# Interface chemistry of an antibody Fv designed against the KH-like domain of GTPase Der

The site on the KH-like domain of GTPase Der from *Wolinella succinogenes* posed a mixed chemical problem: aromatic and aliphatic side chains lay beside charged ones, so a binder had to cover nonpolar surface while accommodating groups that favor water. All structures were computed, and every effect described here came from a prediction about the interface rather than from a measurement.

Target sequence: RRIPTSILNKTIMEASARHPLPSDHGKIVRIYYATQYGVCPPQISLVMNRPNSLHFSYKRYVVNFLRDRFDFEGSPILIRARKRG

Starting design: VH: EVQLVESGAEVKKPGSSVKVSCKASGDTSNIPKNSWVRQAPGQGLEWMGGIILILERTNYAQKFQGRVTITADESTSTAYMELSSLRSEDTAVYYCARRLYAEVSPYGTKRTGLVWGQGTTVTVSS VL: QSALTQPASVSGSLGQSVTISCTGSSSDIGGLRYVSWYQQHPGKAPNLMIYDTERASGVSNRFSGSKSGNTASLTISGLQAEDEADYYCSSYTRSRLLVFGGGTKLTVL

Predicted complex (target, then binder):
Amino acid sequence: RRIPTSILNKTIMEASARHPLPSDHGKIVRIYYATQYGVCPPQISLVMNRPNSLHFSYKRYVVNFLRDRFDFEGSPILIRARKRG
Amino acid sequence: EVQLVESGAEVKKPGSSVKVSCKASGDTSNIPKNSWVRQAPGQGLEWMGGIILILERTNYAQKFQGRVTITADESTSTAYMELSSLRSEDTAVYYCARRLYAEVSPYGTKRTGLVWGQGTTVTVSS
Amino acid sequence: QSALTQPASVSGSLGQSVTISCTGSSSDIGGLRYVSWYQQHPGKAPNLMIYDTERASGVSNRFSGSKSGNTASLTISGLQAEDEADYYCSSYTRSRLLVFGGGTKLTVL
Repeated sequence: RRIPTSILNKTIMEASARHPLPSDHGKIVRIYYATQYGVCPPQISLVMNRPNSLHFSYKRYVVNFLRDRFDFEGSPILIRARKRG
Repeated sequence: EVQLVESGAEVKKPGSSVKVSCKASGDTSNIPKNSWVRQAPGQGLEWMGGIILILERTNYAQKFQGRVTITADESTSTAYMELSSLRSEDTAVYYCARRLYAEVSPYGTKRTGLVWGQGTTVTVSS
Repeated sequence: QSALTQPASVSGSLGQSVTISCTGSSSDIGGLRYVSWYQQHPGKAPNLMIYDTERASGVSNRFSGSKSGNTASLTISGLQAEDEADYYCSSYTRSRLLVFGGGTKLTVL
């Protein structure tokens, strides 16, 4: 089952506001929006200005945040980063 | 702090239905996962089902599939559990329980378990 | 049918330590997930004691949780009379359904 895009984005923005991504060589790393591109397992794309700066530890944080908010408990969640454009 | 207050005790006849309410007091901006757990006299805890309010998604234990309906009213911060076709073995205390959002961080997750209501006694007898 | 197995009862003397086990089925559980421990005194709602391996806020450090393989344990050291209660573990199935163990009655001698 898909998560409504507005709810997914609100949740992702909350996660990044609580614990911002570390800067990359003095530049701000931002998540512009998220989309769900698959189900079983949930597959989520983060559209970012600097996708190569999405480190494993932050990816795991996002996964845990989504599990806590949604019904993904005990499920793998696939996160990928994509550049805007 | 979140407190859960359930509706009062009920006495029901076999074949009827019961609807128990569970109101969260205080923080109405909290979007909890709500669960219903029952406990027959002298018995253990039995999960019946739950609802994720932000998704409006319900899950039911197989044993209760078809007899239980869980709903919520976001405007009043109240969840409901309705159990139909009551039998004497449905005599139990019915708890609402909510899982509050965990403290999730890049350094770890401090998860919480269930916060429980006071329980609603439902007695099914002829 | 219980997917989590607990002993029906355990006992210990004042000041002793006791351990209550919770063992999951490998088929439906697939491994213990977010195991919680709840204490329930007669006539009262359950109270959260341990979530995963962390003590809940306000819970005495006499209570500790651990997990190894498909078994979780609640250990209570320095037993006090007030520890006499029923204890339940909980976990999630592969289908994200919550399950409880059958409960363990702790008697303090």

Residues were numbered sequentially along each chain. The starting design, which met the target through all three heavy-chain CDR loops and two light-chain loops, served as the first running best.

## 1. Heavy-chain positions 52, 104 and 106

Mutating heavy-chain isoleucine 52 to arginine, valine 104 to phenylalanine and proline 106 to tyrosine gave a poorer predicted binder. Ile52 had rested against target Phe70 and Asp71, and the other two against target Tyr61, with Pro106 also reaching target His19. The mutant could not be placed reliably, which left the cause unresolved.

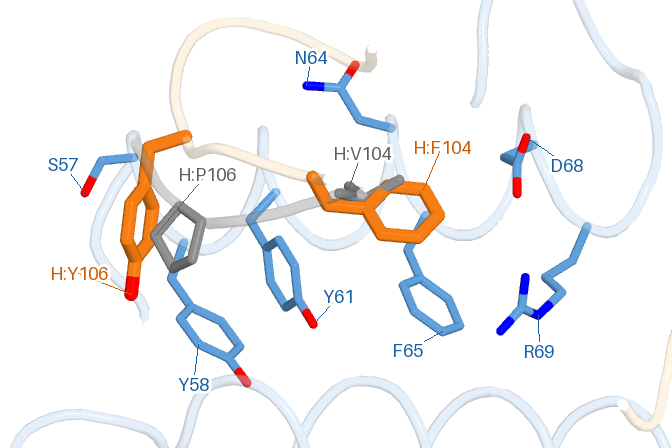
Heavy-chain valine 104 to phenylalanine and proline 106 to tyrosine near target Tyr61 and Phe65, with old side chains gray, new ones orange and target residues blue. Dashes in these pictures mark polar contacts in a single prediction; the text goes by what most predictions agree on, which may be fewer bonds.

## 2. Heavy-chain position 101

Heavy-chain tyrosine 101 to proline was predicted to be beneficial and was kept. Tyrosine had packed against target Asp68 and Arg69, whereas proline only grazed them, and the binder shifted. Heavy-chain Lys33 lost two hydrogen bonds and moved its salt bridge from target Glu73 to Asp71, while heavy-chain Asn30 and Arg99 gained hydrogen bonds to target Glu14 and the Asp68 backbone, respectively. The benefit probably came from this repositioning.

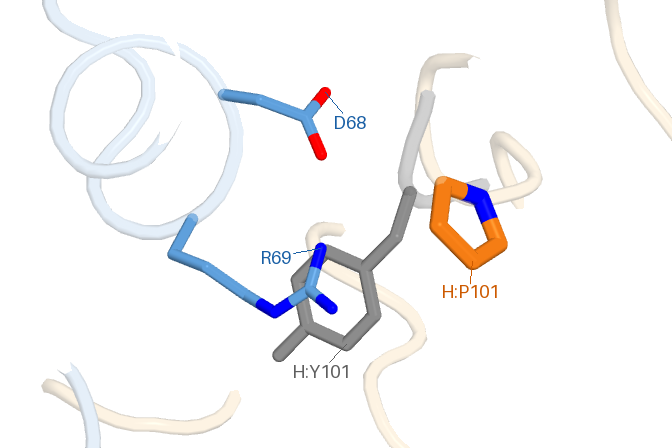
Heavy-chain tyrosine 101 to proline beside target Asp68 and Arg69.

## 3. Heavy-chain position 105

With heavy-chain serine 105 to threonine, the modelled interaction got stronger, and the mutation was carried forward. Both residues lay against target His19. The extra methyl group may have improved the fit, although no new contact appeared.

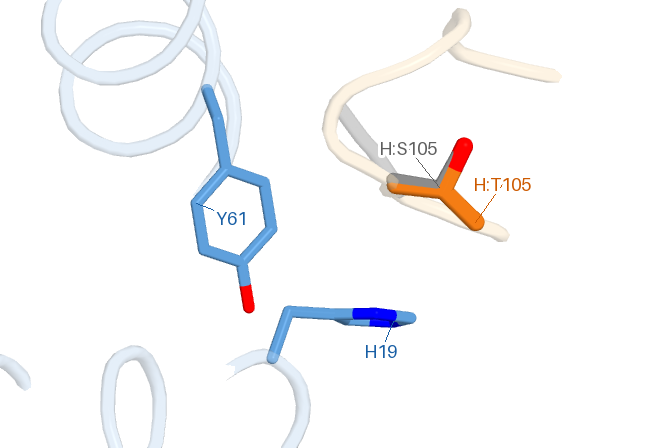
Heavy-chain serine 105 to threonine near target His19 and Tyr61.

## 4. Heavy-chain positions 52, 54 and 109

Heavy-chain isoleucine 52 to valine, isoleucine 54 to valine and threonine 109 to valine together made a better predicted binder, which became the running best. The shortened CDR-H2 side chains kept their partners, target Ile7, Phe70 and Asp71, and heavy-chain Val109 settled against target Asn64, which threonine had only brushed. Heavy-chain Arg57 gained hydrogen bonds to the backbone of target Phe70 and Asp71 and contact with Phe72. This suggested a closer approach, but no mutation could be credited alone.

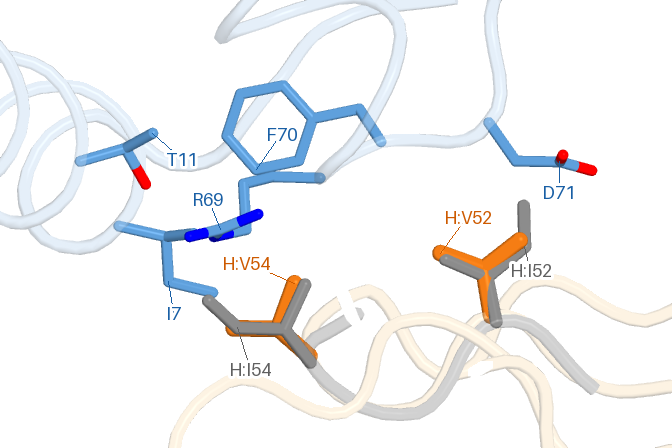
Heavy-chain isoleucines 52 and 54 to valine near target Ile7, Phe70 and Asp71.

## 5. Heavy-chain position 32

Heavy-chain proline 32 to tryptophan was predicted to be deleterious. Proline had leaned on target Arg69, but the indole found no stable partner, perhaps because it was too bulky. New packing by heavy-chain Ile31 and Val104 did not compensate.

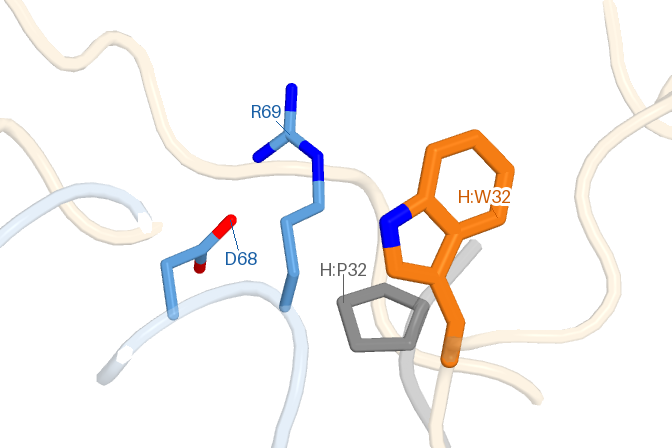
Heavy-chain proline 32 to tryptophan beside target Asp68 and Arg69.

## 6. Heavy-chain position 99

Changing heavy-chain arginine 99 to asparagine made the modelled interaction much weaker. Arginine had formed salt bridges with target Asp68 and Asp71 and a hydrogen bond to the Asp68 backbone. Asparagine kept none of these, presumably being too short as well as uncharged, and a new bridge from heavy-chain Arg111 to target Asp68 was no substitute.

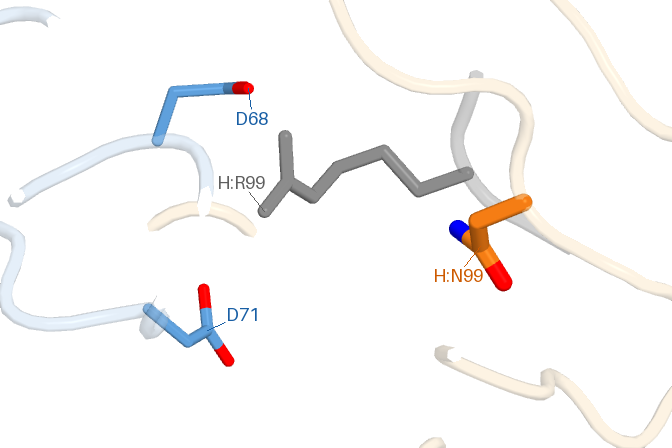
Heavy-chain arginine 99 to asparagine with target Asp68 and Asp71.

## 7. Heavy-chain positions 32, 57 and 99

The mutant combining heavy-chain proline 32 to tyrosine, arginine 57 to methionine and arginine 99 to lysine was a poorer predicted binder. Tyrosine still touched target Arg69, but methionine gave up the hydrogen bonds to target Phe70 and Asp71, and lysine retained only the bridge to target Asp68. The thinner polar network was a plausible cause.

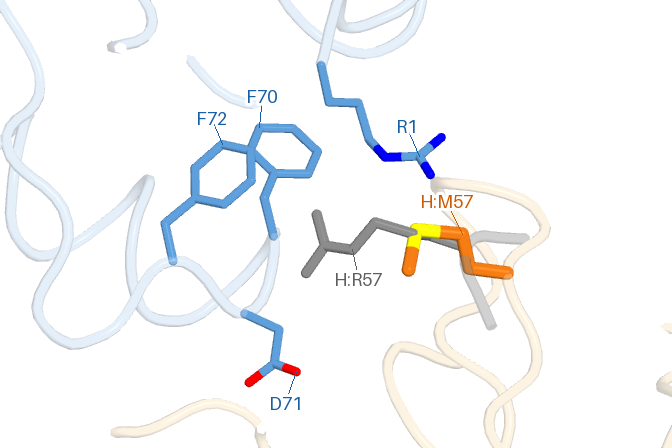
Heavy-chain arginine 57 to methionine near target Arg1, Phe70, Asp71 and Phe72.

## 8. Heavy-chain position 104

Heavy-chain valine 104 to leucine weakened the modelled interaction. Leucine preserved the packing against target Tyr61, Asn64 and Phe65, reached Asp68 as well, and hydrogen-bonded through its backbone to target His19. These gains did not explain the decline.

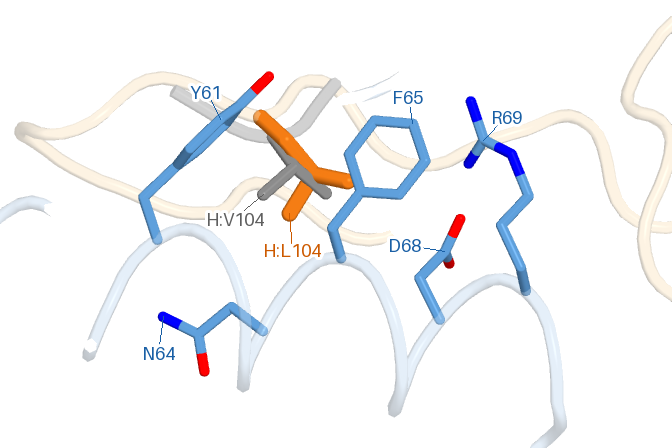
Heavy-chain valine 104 to leucine against target Tyr61, Asn64, Phe65 and Asp68.

## 9. Heavy-chain positions 57 and 99, light-chain position 96

Heavy-chain arginine 57 to tyrosine and arginine 99 to alanine, with light-chain arginine 96 to threonine, were predicted to be strongly deleterious. All three arginines had donated hydrogen bonds to the target backbone. Tyrosine merely packed against target Arg1 and Asp71, threonine against target Glu73, and alanine abandoned both aspartate salt bridges. Other CDR-H3 contacts also rearranged. Removing three positive charges opposite an acidic patch likely drove the loss.

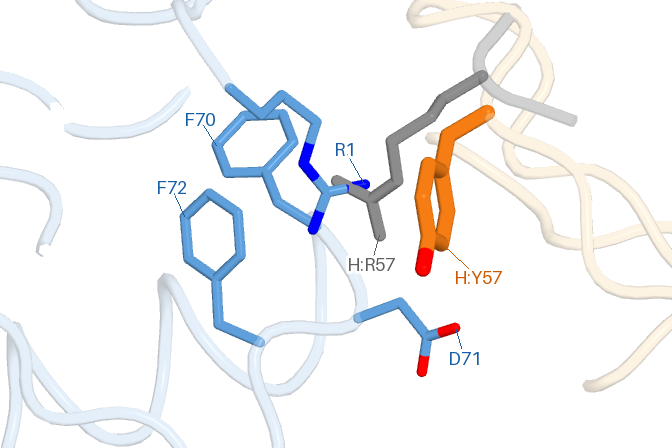
Heavy-chain arginine 57 to tyrosine near target Arg1, Phe70 and Asp71.

## 10. Heavy-chain positions 32, 99 and 104

After heavy-chain proline 32 to glutamine, arginine 99 to lysine and valine 104 to isoleucine, the modelled interaction got weaker. Glutamine and isoleucine each added a contact with target Asp68, but lysine again missed that residue's backbone and target Asp71. Heavy-chain Arg57 also lost its hydrogen bond to target Asp71, although light-chain Arg96 gained a salt bridge there. The individual effects could not be separated.

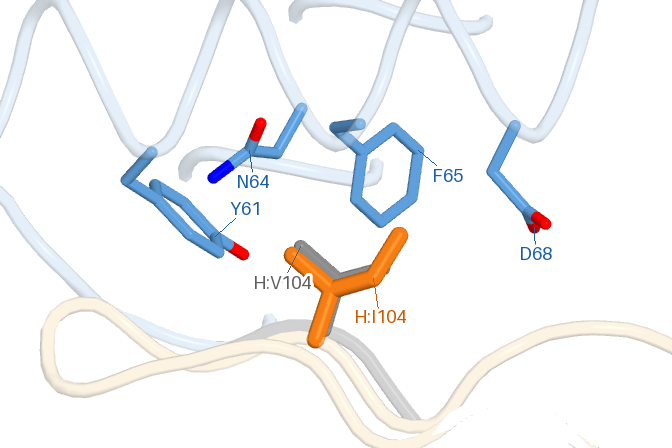
Heavy-chain valine 104 to isoleucine beside target Tyr61, Asn64, Phe65 and Asp68.

## 11. Heavy-chain positions 105 and 106

Heavy-chain threonine 105 to asparagine and proline 106 to serine produced a far poorer predicted binder. Their packing against target His19 and Tyr61 vanished and the binder shifted, leaving the asparagine backbone bonded to target Asn64 and serine against target Ser57. The more polar pair probably covered the two rings poorly, and losing proline may have loosened the loop.

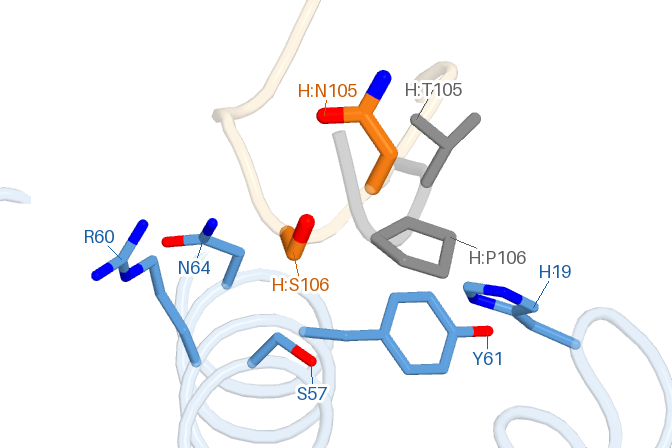
Heavy-chain threonine 105 to asparagine and proline 106 to serine near target His19, Ser57 and Tyr61.

## 12. Heavy-chain positions 32, 33 and 99

Together, heavy-chain proline 32 to glutamate, lysine 33 to histidine and arginine 99 to glutamine were predicted to be highly deleterious. The original residues had engaged target Asp68, Arg69 and Asp71, but no trustworthy arrangement emerged for the mutant. Removing two cations and adding an anion near the aspartates may have spoiled the charge match.

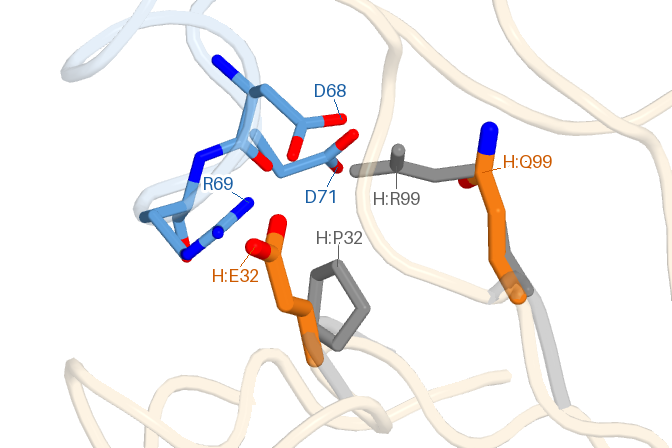
Heavy-chain proline 32 to glutamate and arginine 99 to glutamine, overlaid on the earlier pose, with target Asp68, Arg69 and Asp71.

## 13. Light-chain positions 31 and 33

Light-chain glycine 31 to tyrosine and arginine 33 to lysine were predicted to be neutral and were not kept. Neither position held a persistent target contact before or after, consistent with the lack of effect.

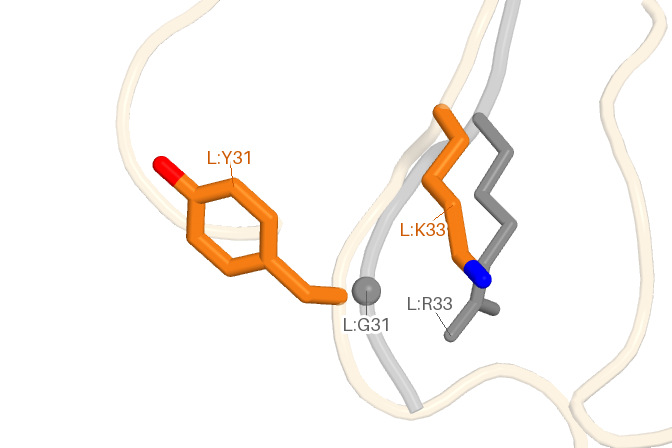
Light-chain glycine 31 to tyrosine and arginine 33 to lysine, with the old binder overlaid on the new pose and no target residue close enough to draw.

## 14. Heavy-chain position 32, light-chain position 94

Heavy-chain proline 32 to valine, paired with light-chain arginine 94 to serine, strengthened the modelled interaction, and both entered the running best. Valine kept the contact with target Arg69, while the light-chain position stayed unengaged. Heavy-chain Ala102 gained a backbone hydrogen bond to target Arg69, and heavy-chain Val104 reached target Asp68. The benefit may thus have been indirect, and neither mutation was tested alone.

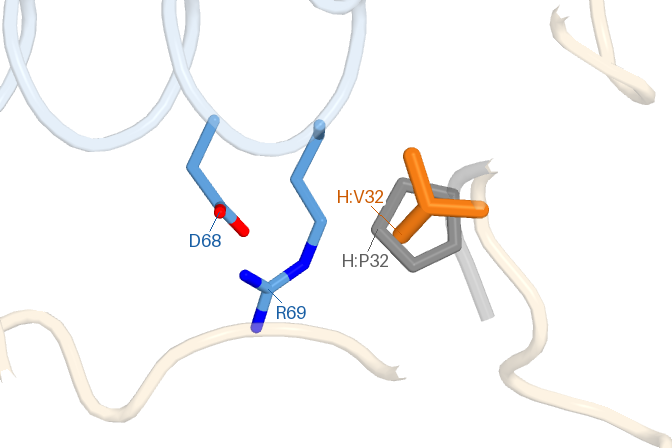
Heavy-chain proline 32 to valine beside target Asp68 and Arg69.

## 15. Heavy-chain position 101

Heavy-chain proline 101 to glutamine left the modelled interaction essentially unchanged, so proline stayed. Proline by now packed against target Arg69, and glutamine did likewise while adding a hydrogen bond. The cost of ordering and desolvating a flexible amide may have cancelled that gain.

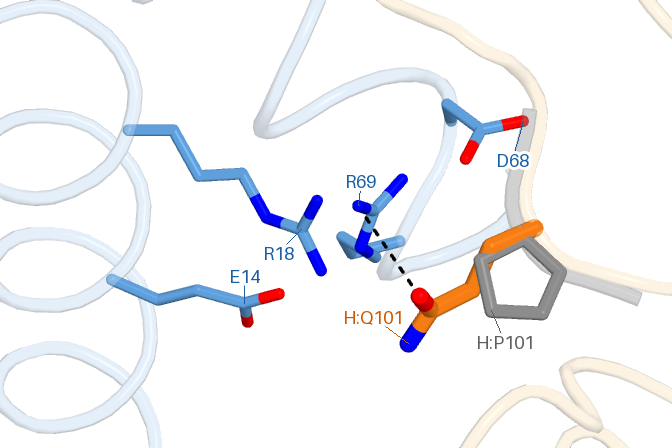
Heavy-chain proline 101 to glutamine near target Glu14, Arg18, Asp68 and Arg69.

## 16. Heavy-chain position 104

On its own, heavy-chain valine 104 to isoleucine yielded a poorer predicted binder. Both residues touched target Tyr61, Asn64, Phe65 and Asp68, but heavy-chain Ala102 lost its backbone hydrogen bond to target Arg69. Together with the leucine result, this suggested that even one extra carbon disturbed the seating of CDR-H3.

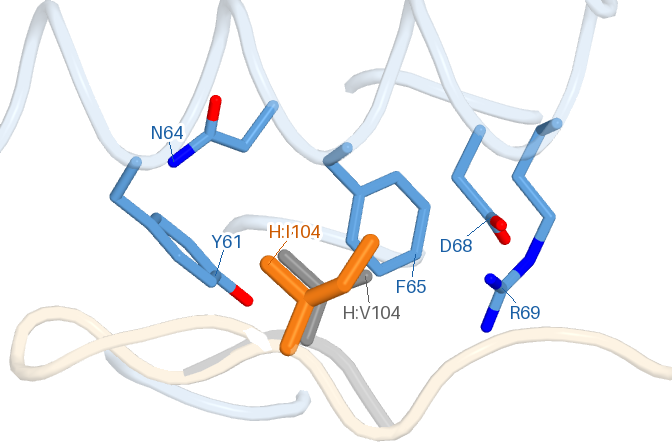
Heavy-chain valine 104 to isoleucine against target Tyr61, Phe65, Asp68 and Arg69.

## 17. Heavy-chain position 55

Heavy-chain leucine 55 to phenylalanine was predicted to be deleterious. Leucine had contacted only target Phe70, whereas the ring also reached Arg1, Ile3, Pro4 and Phe72. However, heavy-chain Val52 lost touch with target Phe70, so the ring may have spread at the expense of a better-fitting neighbor.

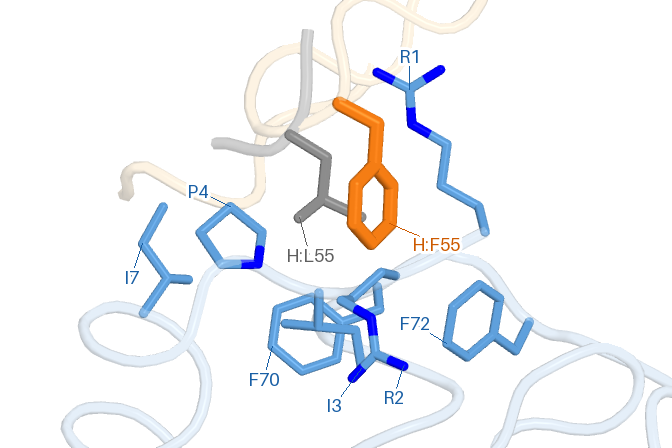
Heavy-chain leucine 55 to phenylalanine among target Arg1, Ile3, Pro4, Phe70 and Phe72.

## 18. Heavy-chain positions 99, 101 and 111

With heavy-chain arginine 99 to lysine, proline 101 to asparagine and arginine 111 to tyrosine, the modelled interaction became weaker. Asparagine stayed against target Arg69, but lysine bridged only target Asp68, and tyrosine forfeited the salt bridges to target Asp68 and Glu73. These losses probably outweighed a new hydrogen bond from light-chain Tyr51 to target Glu73.

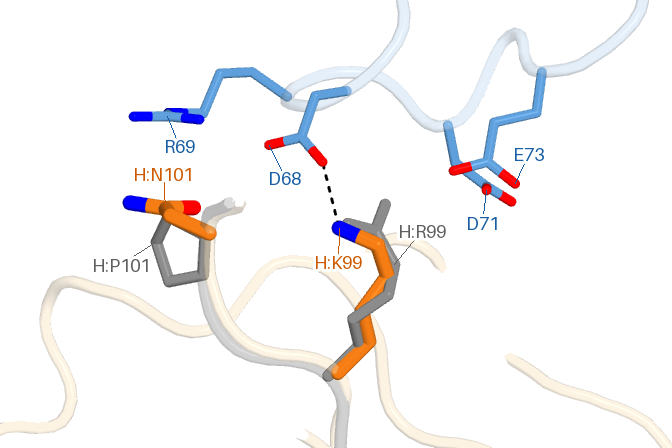
Heavy-chain arginine 99 to lysine and proline 101 to asparagine near target Asp68, Arg69, Asp71 and Glu73.

## The final design and what the predictions favored

Mutant 14 was the best overall, a far better predicted binder than the start, with a confidently modelled interface. It carried heavy-chain Val32, Val52, Val54, Pro101, Thr105 and Val109, together with light-chain Ser94.

Final design: VH: EVQLVESGAEVKKPGSSVKVSCKASGDTSNIVKNSWVRQAPGQGLEWMGGIVLVLERTNYAQKFQGRVTITADESTSTAYMELSSLRSEDTAVYYCARRLPAEVTPYGVKRTGLVWGQGTTVTVSS VL: QSALTQPASVSGSLGQSVTISCTGSSSDIGGLRYVSWYQQHPGKAPNLMIYDTERASGVSNRFSGSKSGNTASLTISGLQAEDEADYYCSSYTSSRLLVFGGGTKLTVL

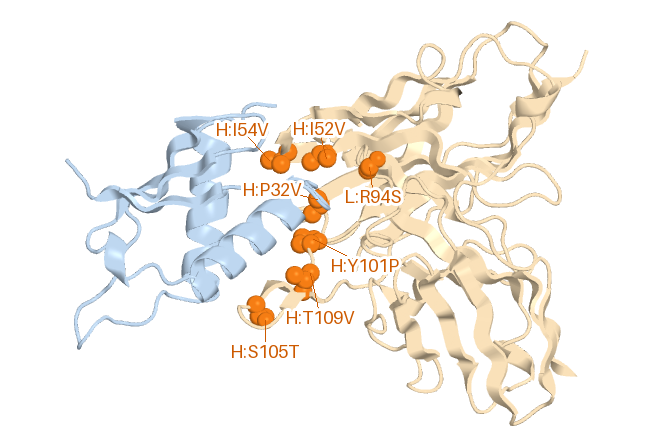
The whole final complex, with the target pale blue, the binder pale orange and side chains that differ from the start as orange spheres.

The predictions favored positive side chains opposite target Asp68, Asp71 and Glu73. The clearest case was heavy-chain Arg99, whose guanidinium group engaged both aspartates and the backbone, which lysine never reproduced. Heavy-chain Lys33, Arg57 and Arg111 completed this network, although they were changed only in combinations. The light chain contributed mainly packing against target Glu73.

Around these charges, the predictions favored compact, largely nonpolar heavy-chain residues: Val52, Val54 and Leu55 on target Phe70, Val104 on target Tyr61 and Phe65, Thr105 and Pro106 on target His19, and Val32 and Pro101 on target Arg69, with glutamine tolerated in place of that last proline. They disfavored removing interfacial cations, making heavy-chain positions 105 and 106 jointly more polar, and adding bulk as tryptophan at 32, phenylalanine at 55, or leucine or isoleucine at 104, even when the larger side chain touched more of the target.